The surface covered by this minibinder lay mostly on the helices of a post-transcriptional regulator from Salisediminibacterium halotolerans. It ran from the target's Trp28 and Leu32, across Arg69, Asn72, Phe73 and Ser76, to His99, Leu102 and a loop carrying Phe106. All structures here were predicted, and every verdict on binding was computed from them rather than measured.

Target sequence: MGSHLIQINPYDKRMSIKIEGLFSEHDWTELLQSYKDNRSLISPQSYNIELDCLSFPLQSDYQWHLLERCYNFFNSESFQQISFITNQSKQHIDHSFRHAALNEQFANLQWREV

Starting binder, the first parent: EEEEEEEEEEELFDEGYELAEKALSMSDEELEEFAKENGINVEYLKFLVGKANYAPYGALSALASLFYDIYLMRSIEQQ

This is the structural model for those sequences.
């Protein structure tokens, strides 16, 4: 079962999203609804967004695909900076994140390893 | 039931894919209008469209997926 939590820190100008577990499309839809509600409280072009993936198992192509959907969606929203927090190695990310070439050329994404 | 949900998802995905193909044919002015109407970052949209010349499957997939998620987000609130 997938779940999410979105928090807005207006002092730091940061939207933080934590995702956990194996997402179904229903879980993804709930995330988008929650995001839409939270987005209405801010102007994304004044904010950074952080996606915490530490409890989001990257064991299937579908879960990696969801990260790619997040990447594309957040870039389309004009956030100043996009950060994914992960325990995956750079080698694994480069192999599994299918839009790696897009990511490197657009340069609006940082992966933060813990 | 199950089949109805699959058909709706397929229709949204097909519409996203069709729109992605149309975006590849848009002028810069048309892309700017499309981005404004849909709240899409213009630079990112143009970047994805530009990648289609070098990585057509990847660019189309990214555009289609993006448009699908935008439409999905918009359709959620009608309740």
């Amino acid at each position: 079962m997938g779940s999410h939590l979105i928090q807005i820190n207006p002092y730091d100008k940061r939207m933080s999203i934590k995702i956990e577990g194996l997402f179904s499309e229903h879980d993804w839809t709930e995330l988008l609804q929650s995001y839409k509600d939270n987005r209405s409280l801010i102007s994304p072009q004044s904010y950074n967004i952080e996606l915490d993936c530490l409890s989001f198992p990257l064991q299937s192509d579908y879960q990696w695909h969801l990260l790619e959907r997040c990447y594309n969606f957040f870039n389309s929203e004009s956030f100043q900076q996009i950060s994914f927090i992960t325990n995956q190695s750079k080698q694994h990310i480069d192999h599994s994140f299918r839009h790696a070439a897009l990511n490197e050329q657009f340069a609006n994404l940082q992966w933060r390893e813990v | 039931e199950e089949e109805e949900e699959e058909e709706e998802e397929e229709e949204l995905f097909d519409e996203g894919y069709e729109l992605a193909e149309k975006a590849l044919s848009m002028s810069d002015e048309e892309l700017e209008e499309f981005a404004k109407e849909n709240g899409i970052n213009v630079e990112y949209l143009k970047f994805l469209v530009g990648k289609a010349n070098y990585a057509p499957y990847g660019a189309l997939s990214a555009l289609a997926s993006l448009f699908y998620d935008i439409y999905l987000m918009r359709s959620i609130e009608q309740q």

Round 1 combined Ala62Lys and Asp69Glu in the binder's fourth helix, and appeared to compromise predicted binding. Lys62 reached the target's Asn72, His99 and Leu102, where alanine had made at most glancing contact. Glu69 preserved the aspartate's hydrogen bond to the target's Trp28, salt bridge with Arg69 and packing against Phe73. These contacts did not explain the decline.

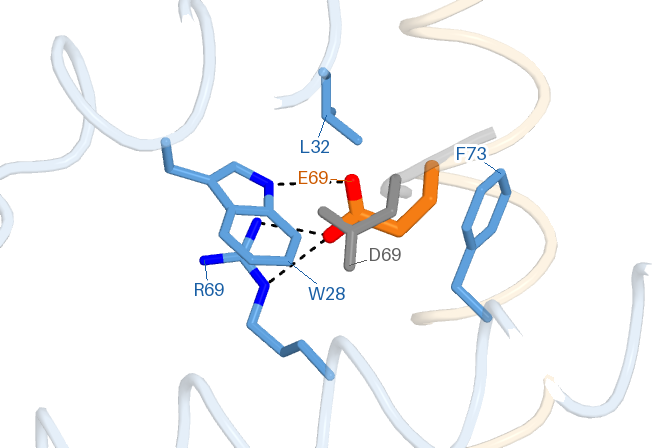
Asp69Glu near the target's Trp28, Arg69 and Phe73, with the old side chain gray, the new one orange and target residues blue. Dashes in these pictures mark polar contacts in a single prediction; the description keeps to bonds found in a majority of the models.

Round 2, Leu66Tyr, was predicted to give a far worse binder. Leucine had rested against the target's Phe73 and Ser76, whereas the tyrosine variant could not be placed reliably at all. A rigid ring was probably too bulky for this spot.

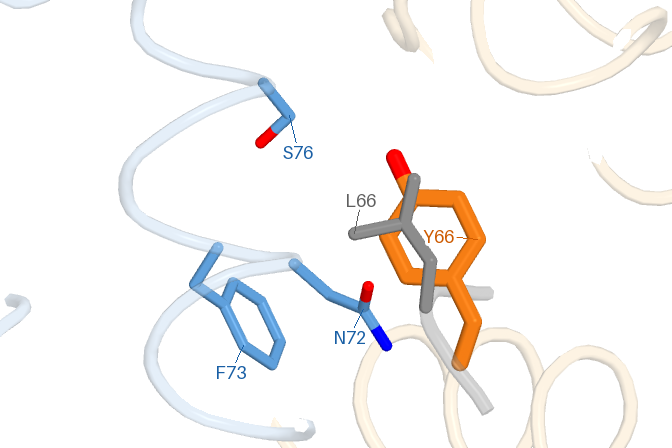
Leu66Tyr beside the target's Asn72, Phe73 and Ser76.

In round 3, the Phe47Met variant bound less favorably than the parent in the modelled complex. From the binder's third helix, phenylalanine had covered the target's Leu102, Gln105 and Phe106, and methionine held only Phe106. The binder's Asp69 also slipped off the target's Phe73, so the cost may not have been purely local.

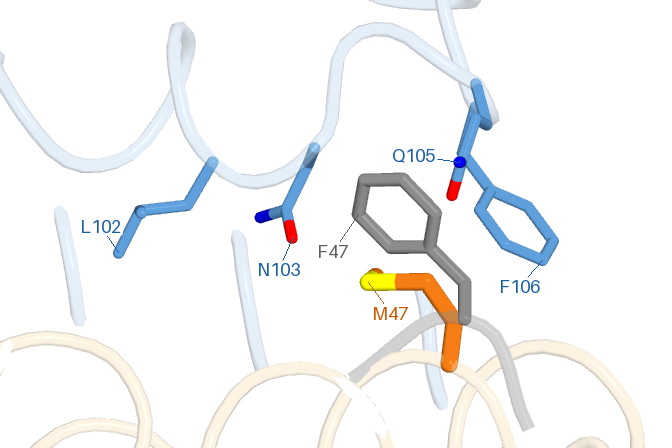
Phe47Met with the target's Leu102, Gln105 and Phe106.

Round 4 introduced Gly58Tyr in the fourth helix, and predicted binding went up. Glycine had only grazed the target's His99. Tyrosine hydrogen-bonded to that histidine and lay against both it and Leu102, apparently filling vacant space with a side chain suited to a partly polar, partly greasy patch. This variant became the parent.

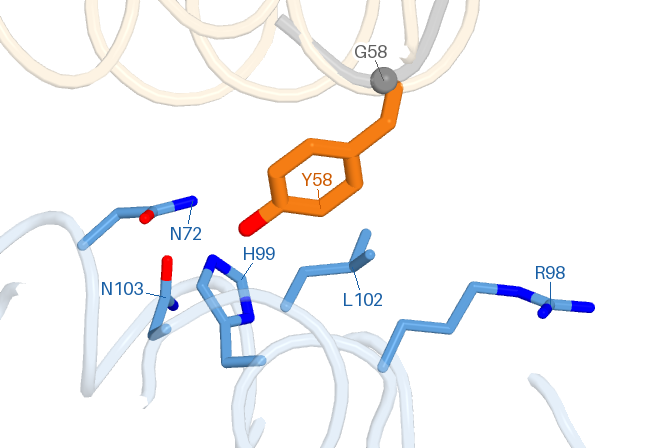
Gly58Tyr among the target's Arg98, His99 and Leu102.

Round 5 paired Ile76Val with Glu77Tyr in the binder's C-terminal loop, leaving expected potency about level. Valine kept the target's Gln33 but lost Thr29, and tyrosine gave up the glutamate's salt bridge to Lys36. Elsewhere, the binder's Lys51 lost a hydrogen bond to the backbone of the target's Leu102, while its Tyr44 and Phe47 gained packing. Losses and gains may have cancelled, and the parent stayed.

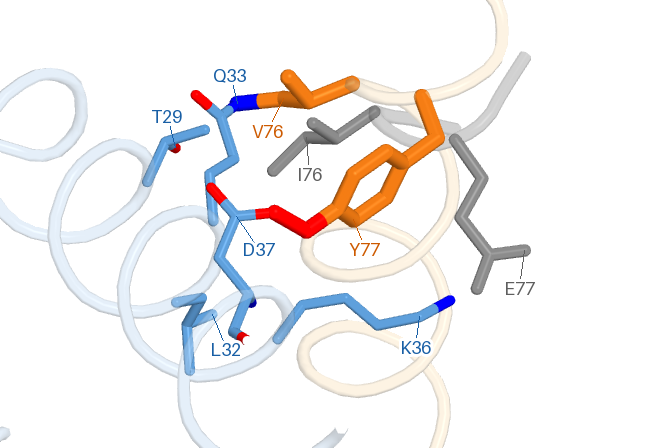
Ile76Val and Glu77Tyr near the target's Thr29, Gln33 and Lys36.

Round 6 brought Ser65Asp, Leu66Met and Ile76Leu, which by the model probably boosted affinity. Where serine had hardly engaged, Asp65 hydrogen-bonded to the target's His65 and lay against Arg69, a sensible setting for a carboxylate. Met66 kept the target's Asn72 and Ser76 but released Phe73. Leu76 added the target's hydrophobic Leu32 to isoleucine's contacts with Thr29 and Gln33. No substitution could be credited alone, and all three were carried forward.

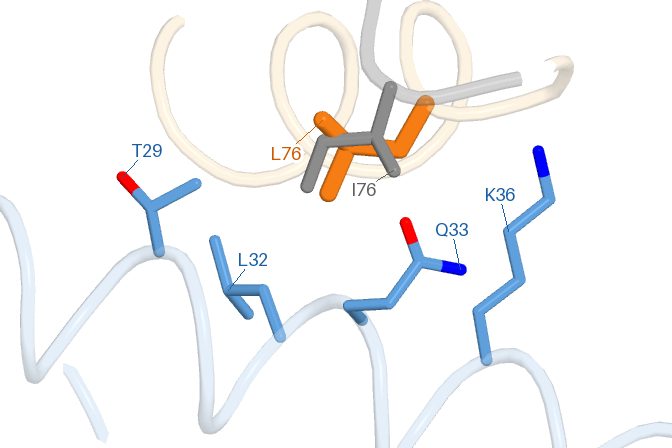
Ile76Leu against the target's Thr29, Leu32 and Gln33.

In round 7, Ala62Gly appeared neutral for predicted binding and was not kept. Both residues merely brushed the target's Asn72, so the methyl group seemed to contribute little.

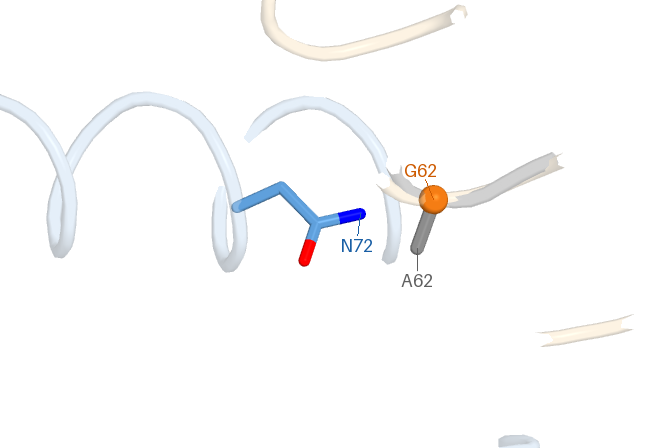
Ala62Gly next to the target's Asn72.

Round 8 combined Glu9Leu, Lys51Phe and Ala62Gly, for what was computed to be a far worse binder. No trustworthy complex emerged. In the parent, Glu9 in the first helix had no lasting target contact, while Lys51 in the third lay against the target's Leu102 and hydrogen-bonded to its backbone. With Ala62Gly harmless alone, suspicion fell on Lys51Phe.

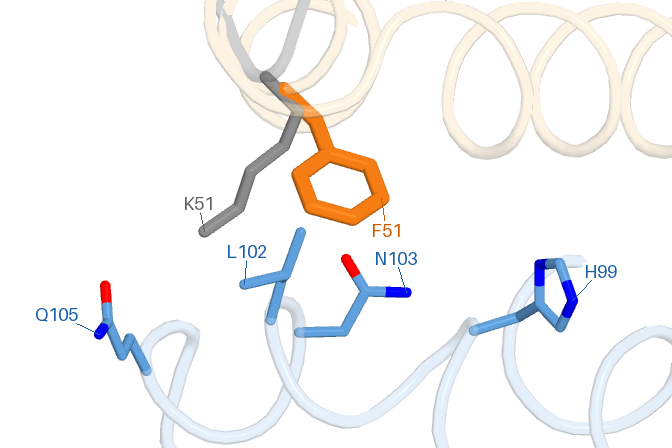
Lys51Phe, laid onto the parent's pose, near the target's His99, Leu102 and Gln105.

In round 9, the Asp69Gly variant was modelled as binding less favorably than the parent. Glycine surrendered the hydrogen bond to the target's Trp28 and the salt bridge with Arg69, and only skimmed Phe73. The binder's Tyr68 found the target's Glu25 and Arg69, but its Met73 lost a backbone hydrogen bond to Lys36. The new contacts seemingly could not replace a carboxylate paired with an indole NH and a positive charge.

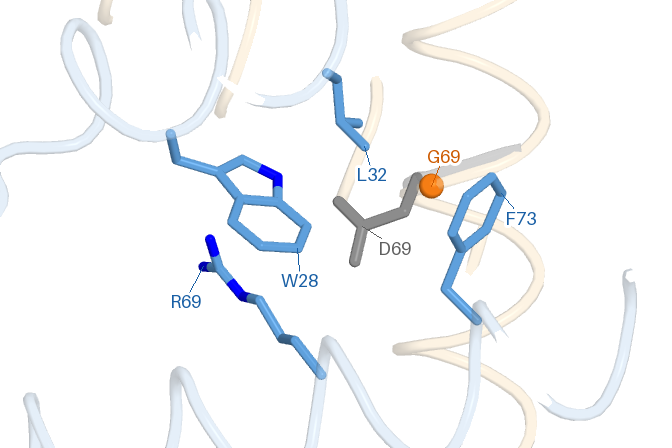
Asp69Gly facing the target's Trp28, Arg69 and Phe73.

Round 10 tested Lys51Phe alone, and predicted binding fell steeply. Again the binder had no dependable placement, so this substitution sufficed to account for round 8. Phenylalanine cannot donate lysine's hydrogen bond to the target's Leu102, but round 5 had lost that bond without harm. The ring's bulk or the missing charge was therefore a likelier cause.

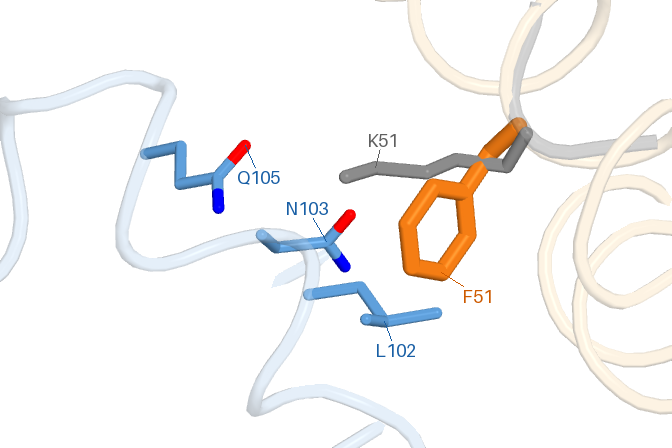
Lys51Phe, laid onto the parent's pose, beside the target's Leu102, Asn103 and Gln105.

Round 11, Tyr58Glu with Asp69Gly, was expected to render the binder less potent. Glutamate made only slight contact with the target's His99 and Leu102, which the ring had covered, and glycine again abandoned Trp28 and Arg69. Since Asp69Gly was costly by itself, the glutamate's share remained uncertain.

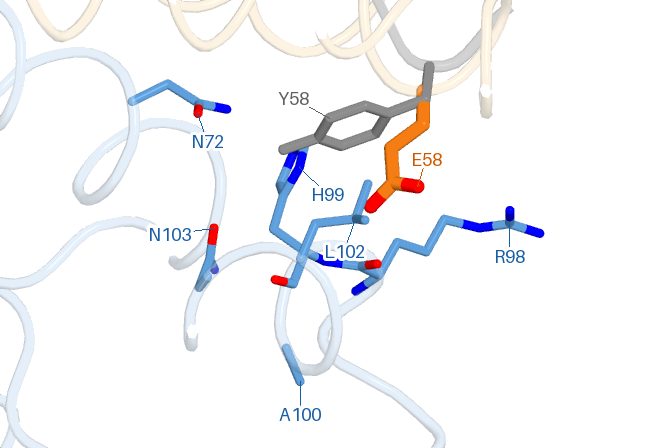
Tyr58Glu near the target's Arg98, His99 and Leu102.

Round 12's Phe47Leu and Arg74Lys probably did not alter affinity, according to the model. Leucine retained the target's Phe106 and traded Asn103 and Gln105 for Leu102. At the end of the fourth helix, Lys74 lost the backbone hydrogen bond that arginine had made with the target's Lys36. An aromatic ring thus seemed dispensable at binder position 47, though the parent was retained.

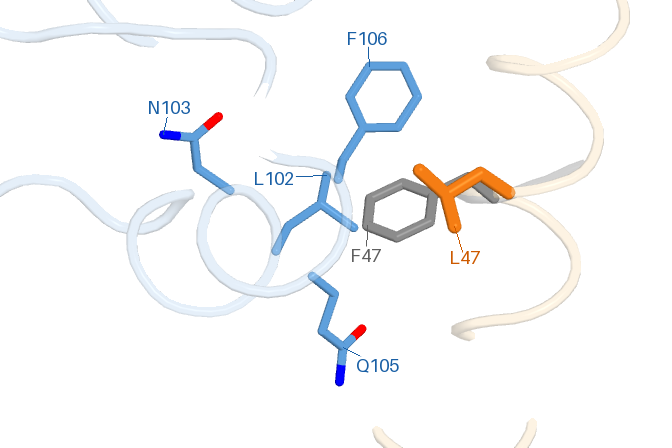
Phe47Leu with the target's Leu102, Gln105 and Phe106.

In round 13, Gly39Val, Asn41Thr and Ala62Met together appeared to weaken predicted binding. In the loop before the binder's third helix, Val39 stayed as marginal to the target's Ser76 as glycine had been. Thr41 kept asparagine's hydrogen bonds to the target's Ser76 and Ser78 and added others to the nearby backbone. Met62 extended to the target's Asn72 and His99. The contacts offered no clear reason, although, as in round 1, a long side chain at binder position 62 accompanied a decline.

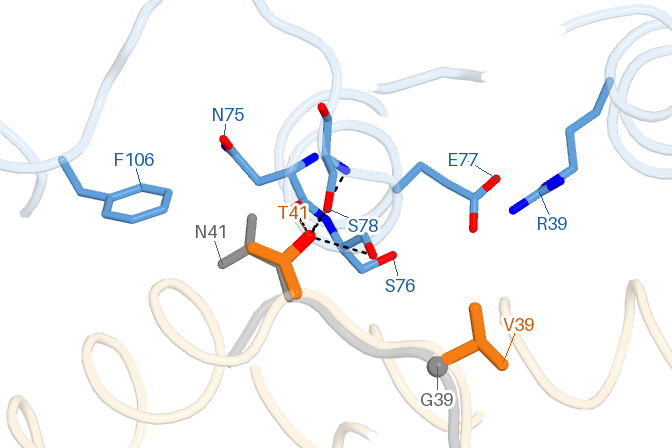
Asn41Thr and Gly39Val near the target's Asn75, Ser76 and Ser78.

Round 14 joined Tyr44Phe, Phe47Glu and Asp69Gly, probably making a worse binder by the prediction. Without its hydroxyl, Phe44 in the third helix lost the hydrogen bond to the target's Asn72, and it also left Phe106. Glu47 disengaged from the target, and Gly69 again forfeited Trp28 and Arg69. That last substitution could have explained the result alone.

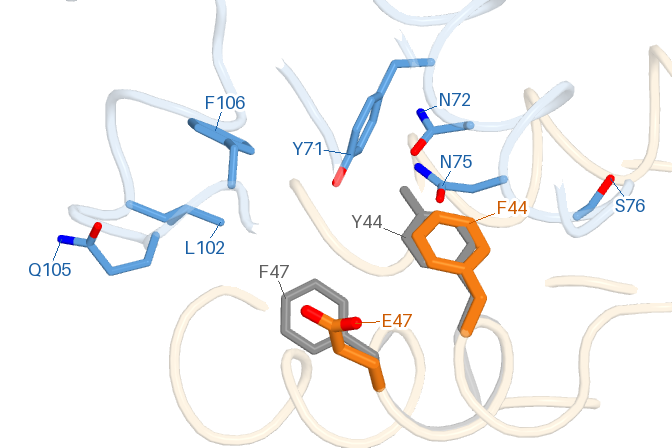
Tyr44Phe and Phe47Glu among the target's Asn72, Asn75 and Phe106.

In round 15, the variant with Phe47Gln and Ala55Leu was modelled as binding about as favorably as the parent, which stayed. Glutamine let go of the target's Asn103, Gln105 and Phe106, while Leu55, in a binder loop, remained at the fringe of Leu102. A new salt bridge from the binder's Lys51 to the target's Glu104 may have compensated. Alternatively, position 47 mattered less in this parent than in round 3.

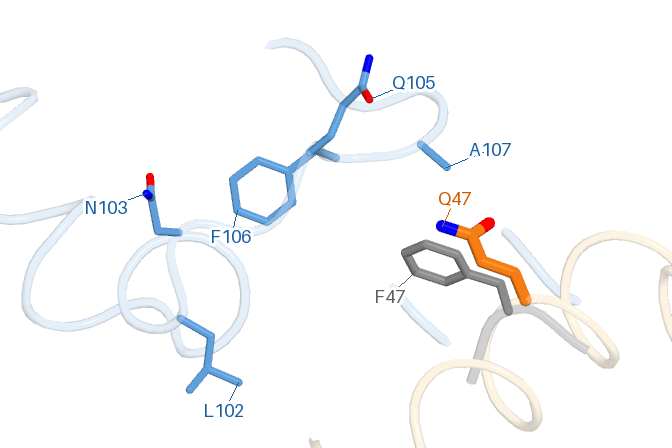
Phe47Gln beside the target's Leu102, Gln105 and Phe106.

Round 16 made Glu9Phe and Tyr44Ala, and predicted binding rose above the parent's. Binder residue 9 had no persistent target contact before or after. Tyr44 had touched the target's Tyr71, Asn72, Asn75 and Phe106 and hydrogen-bonded to Asn72, whereas alanine met just Asn75 and Ser76. Yet the binder's Leu48 now reached the target's Asn72, its Ile70 reached Ser76, and its Phe47 exchanged Gln105 for His99. Removing the ring may have let the helices settle closer, though neither substitution was tested alone. Both were kept.

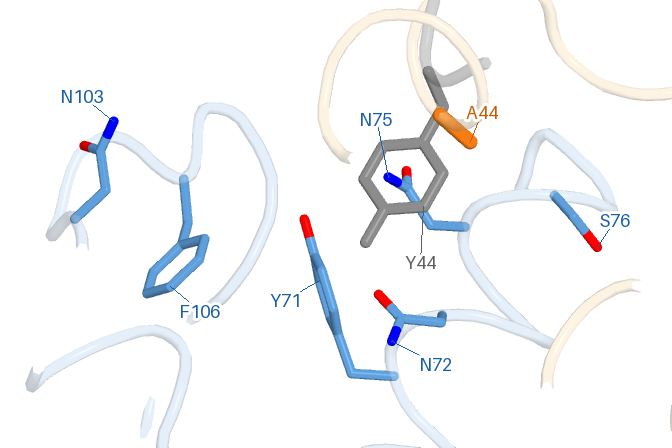
Tyr44Ala near the target's Asn72, Asn75 and Ser76.

This variant was the best overall, carrying Glu9Phe, Tyr44Ala, Gly58Tyr, Ser65Asp, Leu66Met and Ile76Leu. It was predicted to bind far better than the starting design, with a confidently modelled interface.

Final binder: EEEEEEEEFEELFDEGYELAEKALSMSDEELEEFAKENGINVEALKFLVGKANYAPYYALSALADMFYDIYLMRSLEQQ

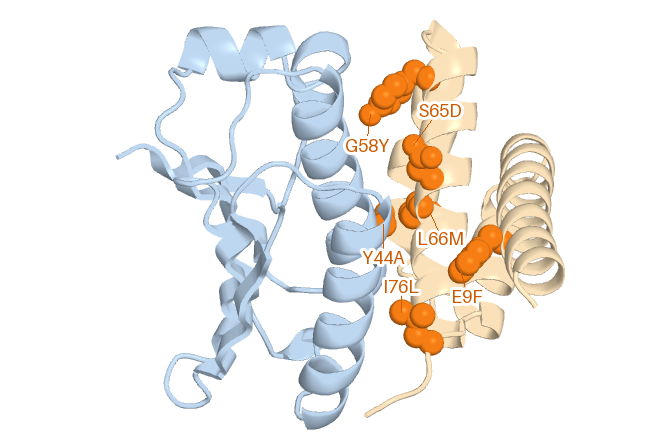
The whole final complex, with the target pale blue, the binder pale orange and side chains that differ from the start as orange spheres.

For this target, the predictions favored a binder with aspartate at position 69, engaging the target's Trp28 and Arg69, and tyrosine at 58, against its His99 and Leu102. Single substitutions supported both. Aspartate at binder position 65, flexible methionine at 66, leucine at 76 and a small residue at 44 were favored only in combinations. The binder's Leu72, Met73 and Leu76 supplied aliphatic cover for the target's Leu32, and its Asn41 hydrogen-bonded to Ser76 and Ser78. Binder position 47 was fairly permissive, although methionine there fared worse.

The predictions most strongly disfavored phenylalanine at binder position 51 and tyrosine at 66, followed by removal of the acid at 69 and, tentatively, long side chains at 62. Extra contacts alone were a poor guide, since they accompanied declines as well as gains.